The binder covers a surface of its target, the actinomycete enamine deaminase RidA, where an alanine-rich helix runs into a glycine-containing loop, with acidic side chains nearby. It is a 76-residue minibinder that meets this surface with its second and third helices.

Target sequence: MSREIVAPPHMRDLVTGLRYAPAVRIGDELHVSGQVGRDERMAVVAGSLEDHIAAAFDNLGAVVAAAGGSLADVYELTTYHVDIAAQMPVFAAVKQRYFGDPATLPAWTAVGVTALASPDFLVEIAARAHLA

Starting binder: SVPYYLRYFEELAREAERVPDDPTAHRMLLRFYRKAMRIAETTSDPAEAERRLKRLKAQFEQGYALYLRYVPEDRQ

Folding the sequences together gives this model.
């Protein structure tokens, strides 16, 4: 099966400038690179932890939507957290807004990390979706 | 009602024809239309069909709202 690079419009420069795909589709499987708290202009969302986390989920949704799916198609999440003990209560509440339907809950692994690629990123959300 | 939800998804197929230069929107609109038609064809209990179509509508609306948020302004 051939692979397809999937990039919503606001992420097109990641492919050409940073040379990685926001997601790769192989057949019905979508592999989503870690999404961080950036807005539609790719600027860090710094106003509150809640808004920063929501921006990461919005970007995940945008990537899946660019492949023709919705968040209900996501079956696996791996999430990386700076200061996970302090972050997790807020993260879990925001996650409920995006993954609240019991019929389509993803598998989920959450881990704490010392740092992400920039000190401005507090969370990173990688995912897999099935697009049948 | 099942007829109400099927009319909703049939409009998605018509909307897909009105976005010729947006292959992502075209793909999503048709995908959800096709999933709705499959539910109608394969779910004999009308109450269960209605529940599945209602859920599908919510899934589409979430996904399409996120898609539209990142599309150029003239599409909103």
């Amino acid at each position: 099966m051939s692979r397809e690079i999937v990039a919503p419009p606001h992420m097109r420069d990641l492919v050409t400038g940073l040379r990685y795909a926001p997601a790769v589709r192989i057949g019905d499987e979508l592999h989503v690179s870690g999404q961080v708290g950036r807005d539609e202009r790719m600027a860090v969302v710094a106003g509150s932890l809640e808004d920063h986390i929501a921006a990461a989920f919005d970007n995940l949704g945008a990537v899946v939507a660019a492949a023709g799916g919705s968040l209900a198609d996501v079956y696996e999440l791996t999430t990386y957290h700076v200061d996970i003990a302090a972050q997790m209560p807020v993260f879990a509440a925001v996650k409920q807004r995006y993954f609240g339907d019991p019929a389509t809950l993803p598998a989920w692994t959450a881990v704490g990390v010392t740092a992400l690629a920039s000190p401005d990123f507090l969370v990173e959300i990688a995912a897999r979706a099935h697009l049948a | 009602s099942v007829p109400y939800y099927l009319r909703y998804f049939e409009e998605l197929a018509r909307e897909a024809e009105r976005v010729p230069d947006d292959p992502t929107a075209h793909r999503m609109l048709l995908r959800f239309y096709r999933k709705a038609m499959r539910i109608a064809e394969t779910t004999s209990d009308p109450a269960e069909a209605e529940r599945r179509l209602k859920r599908l509508k919510a899934q589409f609306e979430q996904g399409y709202a996120l898609y539209l948020r990142y599309v150029p302004e003239d599409r909103q």

Nothing here is measured in a lab: the structures are predicted, and each effect is judged by how the predicting model rates the interface. Every replacement is made in the binder, and each mutant is built on and compared with the incumbent, the best design so far.

## Mutant 1

Binder T24 rests on target A66, and L66 on target D58 and G61. Binder R31 pairs with target D73, lies against L131 and hydrogen-bonds to the backbone of G68 and A132. What do T24→F, R31→T and L66→N do together?

The calculation strongly disfavors them, and no reliable binding position emerges. Threonine is probably too short for the arginine's polar network, though any of the three could be responsible.

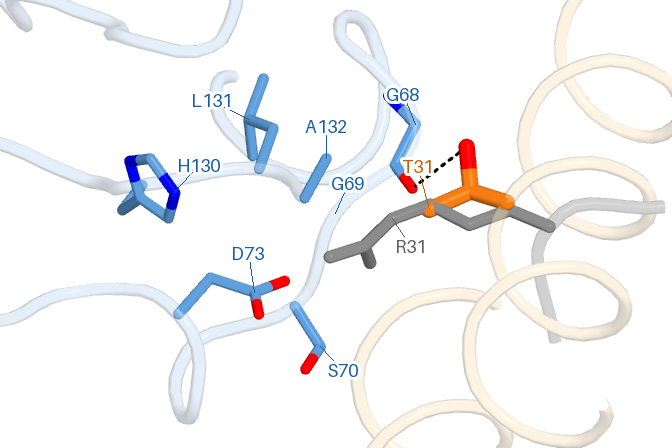
R31→T near target G68, D73, L131 and A132, with the old side chain gray, the new one orange and target residues blue. In every panel, a dashed line is a polar contact in that particular model; the discussion ignores those that don't recur across predictions.

## Mutant 2

How does the binder fare with M28→N, L66→H and Y67→I? The methionine covers target A65 and G68, the leucine meets target D58 and G61, and the tyrosine grazes target A65.

This mutant is heavily disfavored and cannot be placed with confidence. Two nonpolar contacts become polar, which plausibly suits an alanine and glycine surface poorly, but neither change is tested alone.

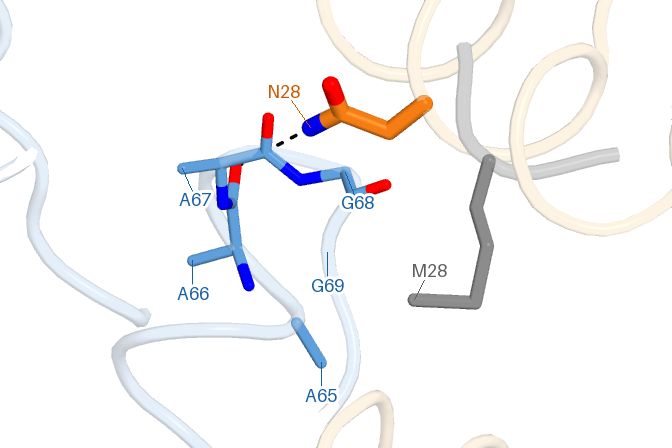
M28→N beside the target stretch from A65 to G69.

## Mutant 3

Binder K35 skims target A132, R55 forms a salt bridge with target D101, and Q62 leans on target L71. What follows from K35→F, R55→M and Q62→E?

The set is strongly disfavored by the calculation, leaving the docking uncertain. Removing two positive charges and adding a negative one may be a poor match for this acidic site.

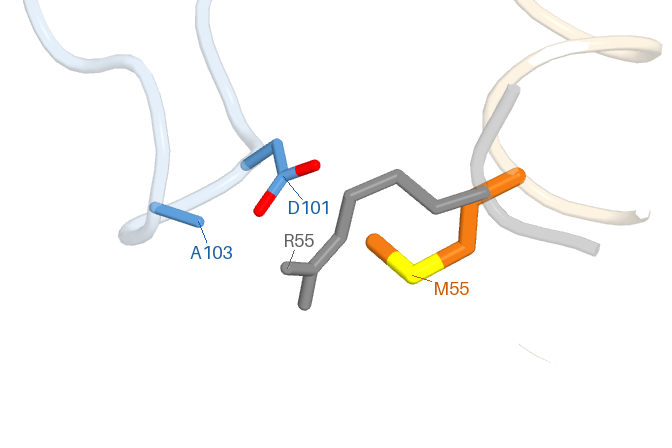
R55→M near target D101 and A103, with the mutant laid onto the incumbent's pose.

## Mutant 4

Binder R27 pairs with target E4 but also sits near the like charge of target R25. Binder F32 brushes target G68 and S70, while Q62 contacts target L71. How are R27→Y, F32→L and Q62→R received?

They are disfavored by a wide margin, with no dependable complex to inspect. Tyrosine gives up a salt bridge along with a possible repulsion, but its share of the result is unknown.

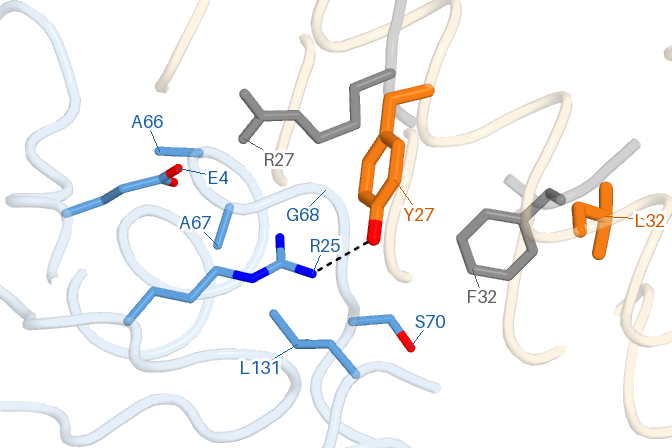
R27→Y and F32→L with target E4, R25, G68 and S70.

## Mutant 5

What does Q62→R do alone, at the position resting on target L71?

The calculation strongly disfavors it and finds no convincing placement. This replacement could therefore account for the previous result by itself. A long, charged side chain probably fits badly beside the leucine, even on a broadly acidic surface.

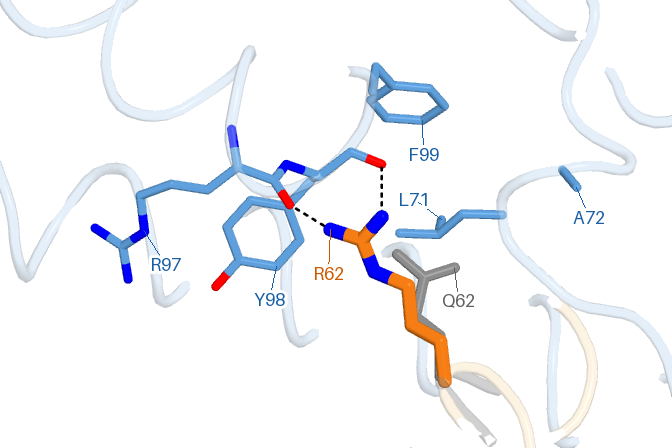
Q62→R among target L71, A72, R97 and Y98.

## Mutant 6

Binder T24 sits on target A66, whereas K35 and Y67 only graze target A132 and A65, respectively. Where do T24→V, K35→E and Y67→M leave the design?

It is disfavored relative to the incumbent. V24 and M67 keep the old contacts, but E35 has no lasting partner and binder R31 loses its hydrogen bond to target A132. Binder R27 gains contact with target G68, and binder R75 approaches the like-charged target R12. The charge reversal at 35 may unsettle the nearby R31 network, although it is not isolated.

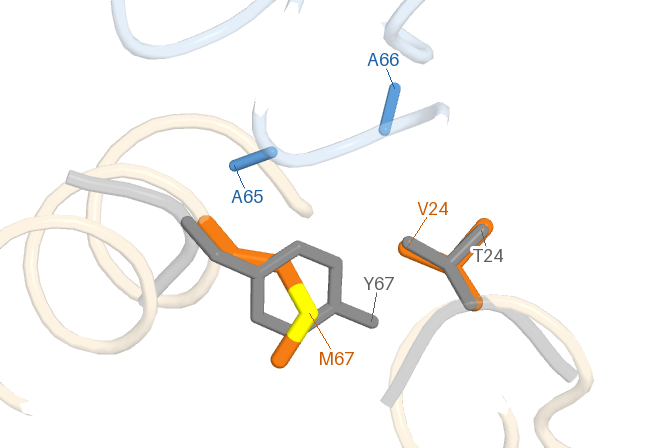
T24→V and Y67→M beside target A65 and A66.

## Mutant 7

Binder R69 makes a salt bridge with target D58. What is the effect of R69→H?

The calculation disfavors it. Histidine merely brushes target E40, and new contacts from binder Y70 to target D58 and from binder V71 to target P9 and A66 do not compensate. The shorter, mostly neutral ring likely serves this acidic spot less well.

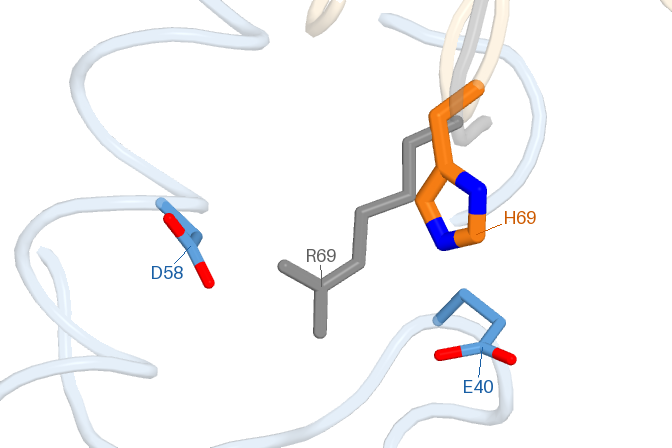
R69→H with target E40 and D58.

## Mutant 8

What happens when R55→Y puts an aromatic ring in place of the arginine paired with target D101?

This single change is sharply disfavored, and the binder's position becomes uncertain. Tyrosine cannot supply the positive charge, which suggests that the salt bridge is an important anchor.

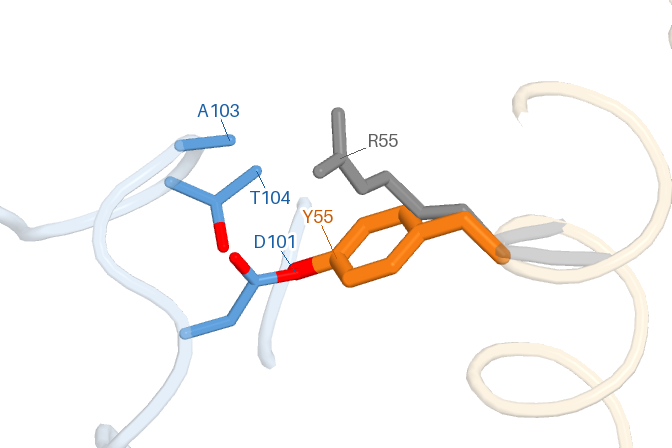
R55→Y near target D101, A103 and T104, with the mutant laid onto the incumbent's pose.

## Mutant 9

Binder L66, on the third helix, lies against target D58 and G61. How does L66→F compare?

It is strongly favored by the calculation and becomes the incumbent. F66 keeps both contacts and also reaches target L71 and Y98. Binder V71 now meets target A65 and A66, and binder E73 pairs with target R12, although binder R69 loses its bridge to target D58. Glycine has no side chain, so the larger ring probably fills space above target G61 while reaching hydrophobic neighbors that leucine misses.

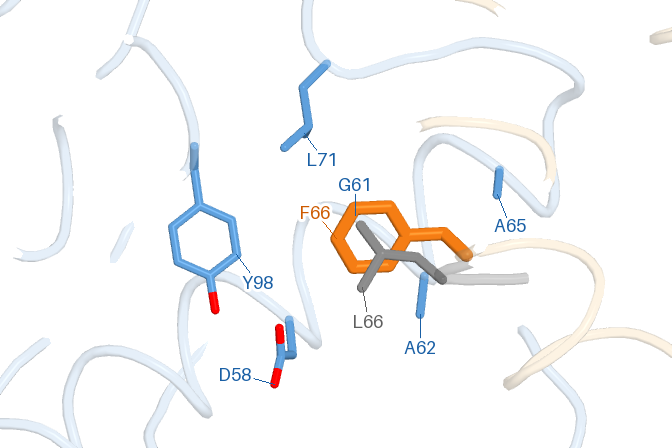
L66→F among target D58, G61, L71 and Y98.

## Mutant 10

Binder F66 now spans target D58, G61, L71 and Y98, with Q62 also on target L71 and Y67 just reaching target A65. What comes of Q62→F, F66→Q and Y67→S?

The calculation disfavors the trio heavily and yields no trustworthy arrangement. Losing the ring at 66 is a likely cause, and a ring at 62 does not rescue this combination.

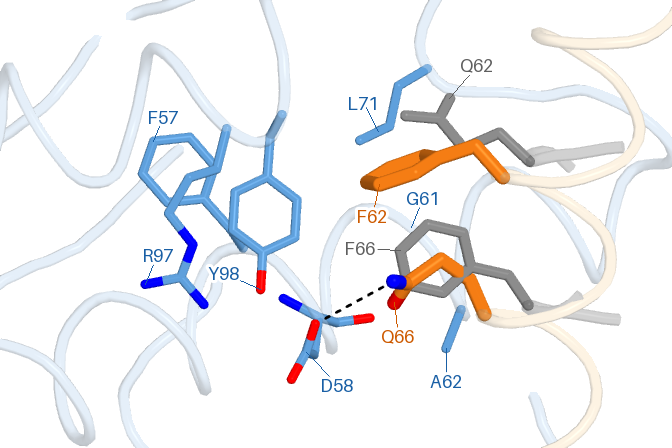
F66→Q and Q62→F near target D58, G61, L71 and Y98.

## Mutant 11

Binder T24 touches target A66, Y70 lies on target H10, E40 and A62, and V71 meets target A65 and A66. What do the conservative replacements T24→V, Y70→F and V71→I bring?

The mutant is favored, and all three join F66 in the new incumbent. V24 stays on target A66, F70 adds target D58, and I71 trades target A65 for P8. Binder Q62 gains a hydrogen bond to the backbone of target L71, and binder R69 regains its bridge to target D58. Closer nonpolar packing may explain the gain, but no single replacement can be credited; V24 also appears in the disfavored mutant 6.

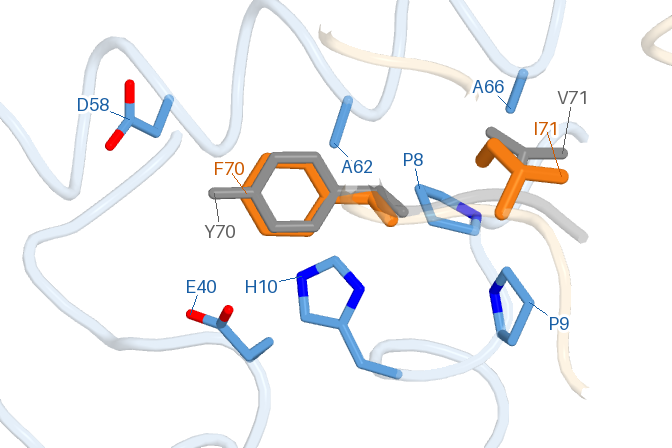
Y70→F and V71→I with target P8, H10, E40, D58, A62 and A66.

## Mutant 12

Binder E15, on the first helix, has no persistent contact with the target. Does E15→L matter?

It does: the calculation disfavors it. L15 also stays off the target, while binder R27 and R31 gain hydrogen bonds to the backbone of target A67 and G68, and binder K35 pairs with target D73. These contacts do not explain the decline.

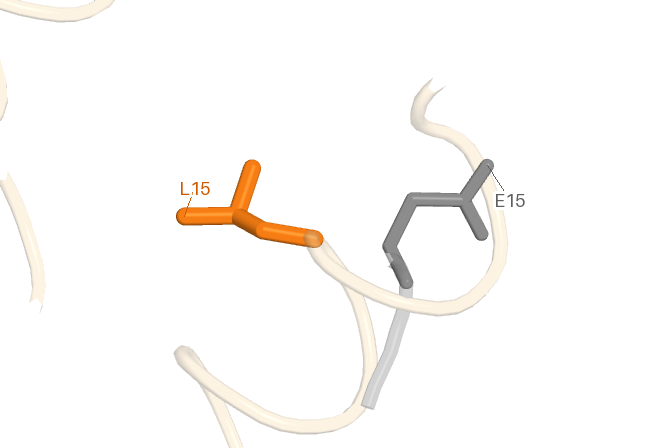
E15→L, with the old binder laid onto the new pose and no target residue close enough to draw.

## Mutant 13

Binder Q59 rests against target A72. How does the more hydrophobic Q59→I fare?

Isoleucine is disfavored here. It still touches target A72, but binder Q62 loses its hydrogen bond to target L71, even as binder R27 and K35 gain bonds to the backbone of target A67 and A132. The branched side chain may shift how the third helix sits.

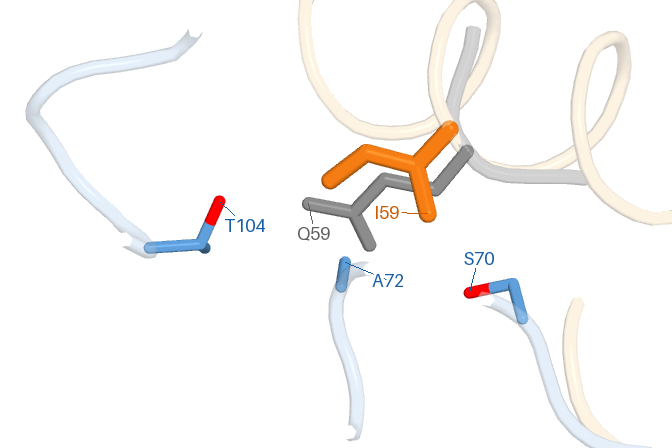
Q59→I beside target S70, A72 and T104.

## Mutant 14

What does the charge reversal R18→E do at a first-helix position with no regular target partner?

The calculation has no clear preference, so the incumbent stays. E18 makes no stable contact either, which probably explains the tolerance.

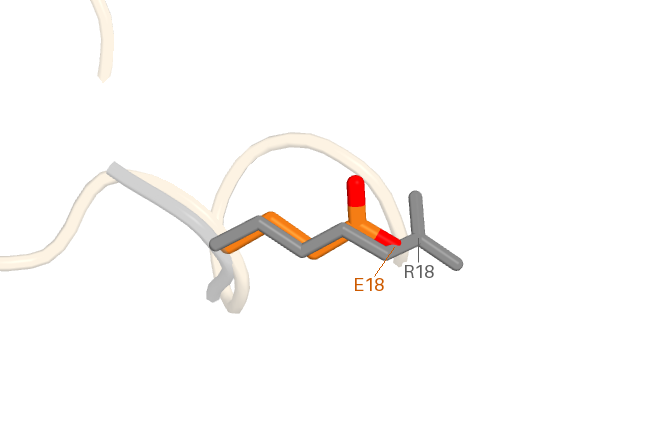
R18→E, with no target residue near enough to show.

## Mutant 15

Binder L6 in the first helix, P20 in a loop and H26 in the second helix all lack sustained target contacts. What results from L6→V, P20→A and H26→S?

The mutant comes out about level with the incumbent and is not carried forward. None of the new side chains engages the target, consistent with positions outside the interface.

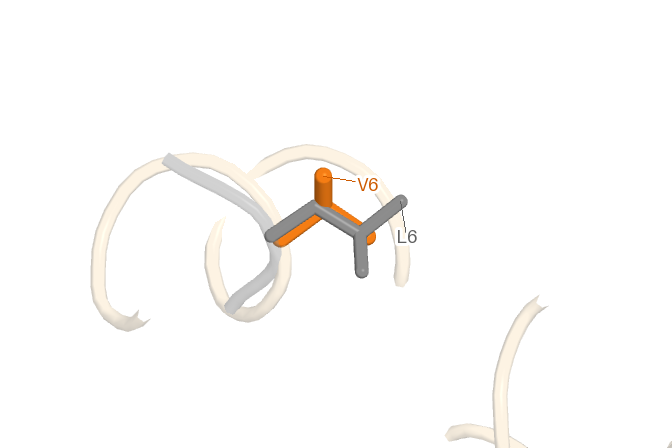
L6→V, with no target residue within drawing range.

## Mutant 16

In the incumbent, F32 skims target G68 and S70, R55 pairs with target D101 and touches A103, and R69 bridges target E40 and D58. How do F32→T, R55→H and R69→Y turn out?

They are strongly disfavored by the calculation, which cannot settle on a binding position. Losing both arginines' salt bridges is the likely reason, in line with the single replacements at 55 and 69.

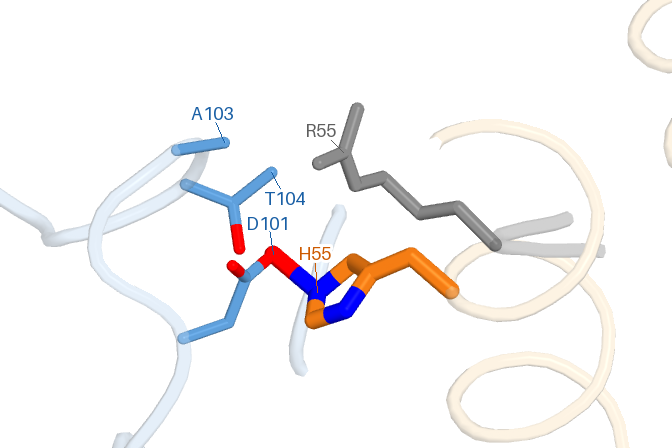
R55→H near target D101, A103 and T104.

## Mutant 17

Binder R7, on the first helix, makes no lasting contact with the target. What does trimming it with R7→A change?

It is neither clearly favored nor disfavored, and the incumbent is kept. Alanine likewise has no target partner, so this charge seems to contribute little to the modelled interface.

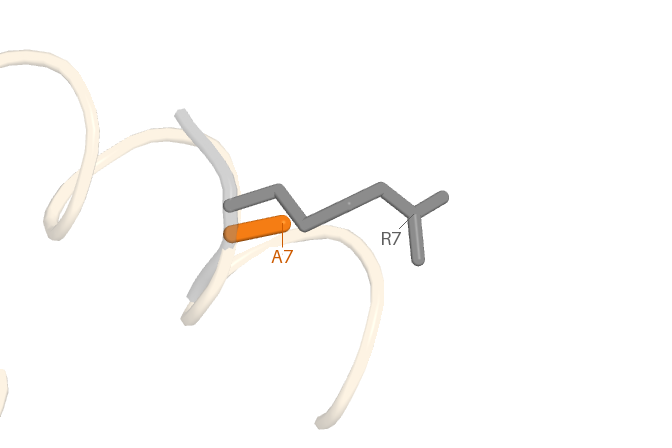
R7→A, with no target residue close enough to appear.

## The resulting design

The best design overall is mutant 11, which carries T24→V, L66→F, Y70→F and V71→I. The calculation strongly favors it over the start and predicts its interface with confidence.

Final binder: SVPYYLRYFEELAREAERVPDDPVAHRMLLRFYRKAMRIAETTSDPAEAERRLKRLKAQFEQGYAFYLRFIPEDRQ

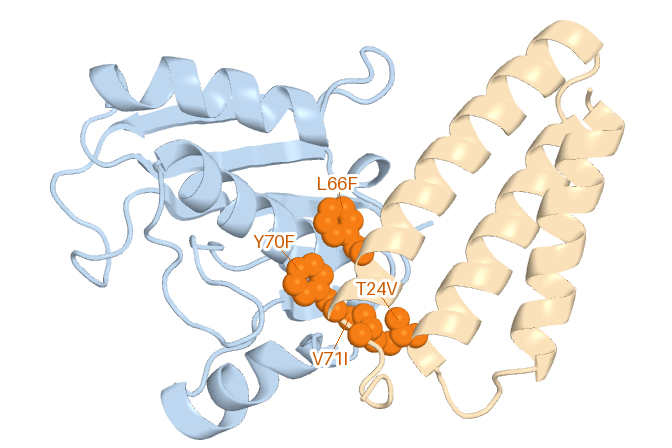
The whole final complex, with the target pale blue, the binder pale orange and side chains that differ from the start as orange spheres.

The predictions favor a nonpolar center laid over the target's small residues. The clearest preference is for phenylalanine at binder position 66, covering target G61 and reaching L71 and Y98. Binder V24, M28, F70 and I71 extend that packing, although the evidence for each comes only from combined replacements.

Around this center, the favored design sets arginines against acidic groups: binder R55 with target D101, R69 with target E40 and D58, R31 with target D73 and nearby backbone, and R27 with target E4. Single replacements support the first two. Binder E73 adds a pair of the opposite polarity with target R12, and glutamine is preferred to the alternatives tried at 59 and 62, beside target A72 and L71.

The predictions argue against removing the interface arginines, placing arginine at 62 or isoleucine at 59, and, less directly, putting polar residues at 28 or 66. Positions away from the interface mostly tolerate change without offering a gain, though leucine at 15 is disfavored even with no steady contact of its own.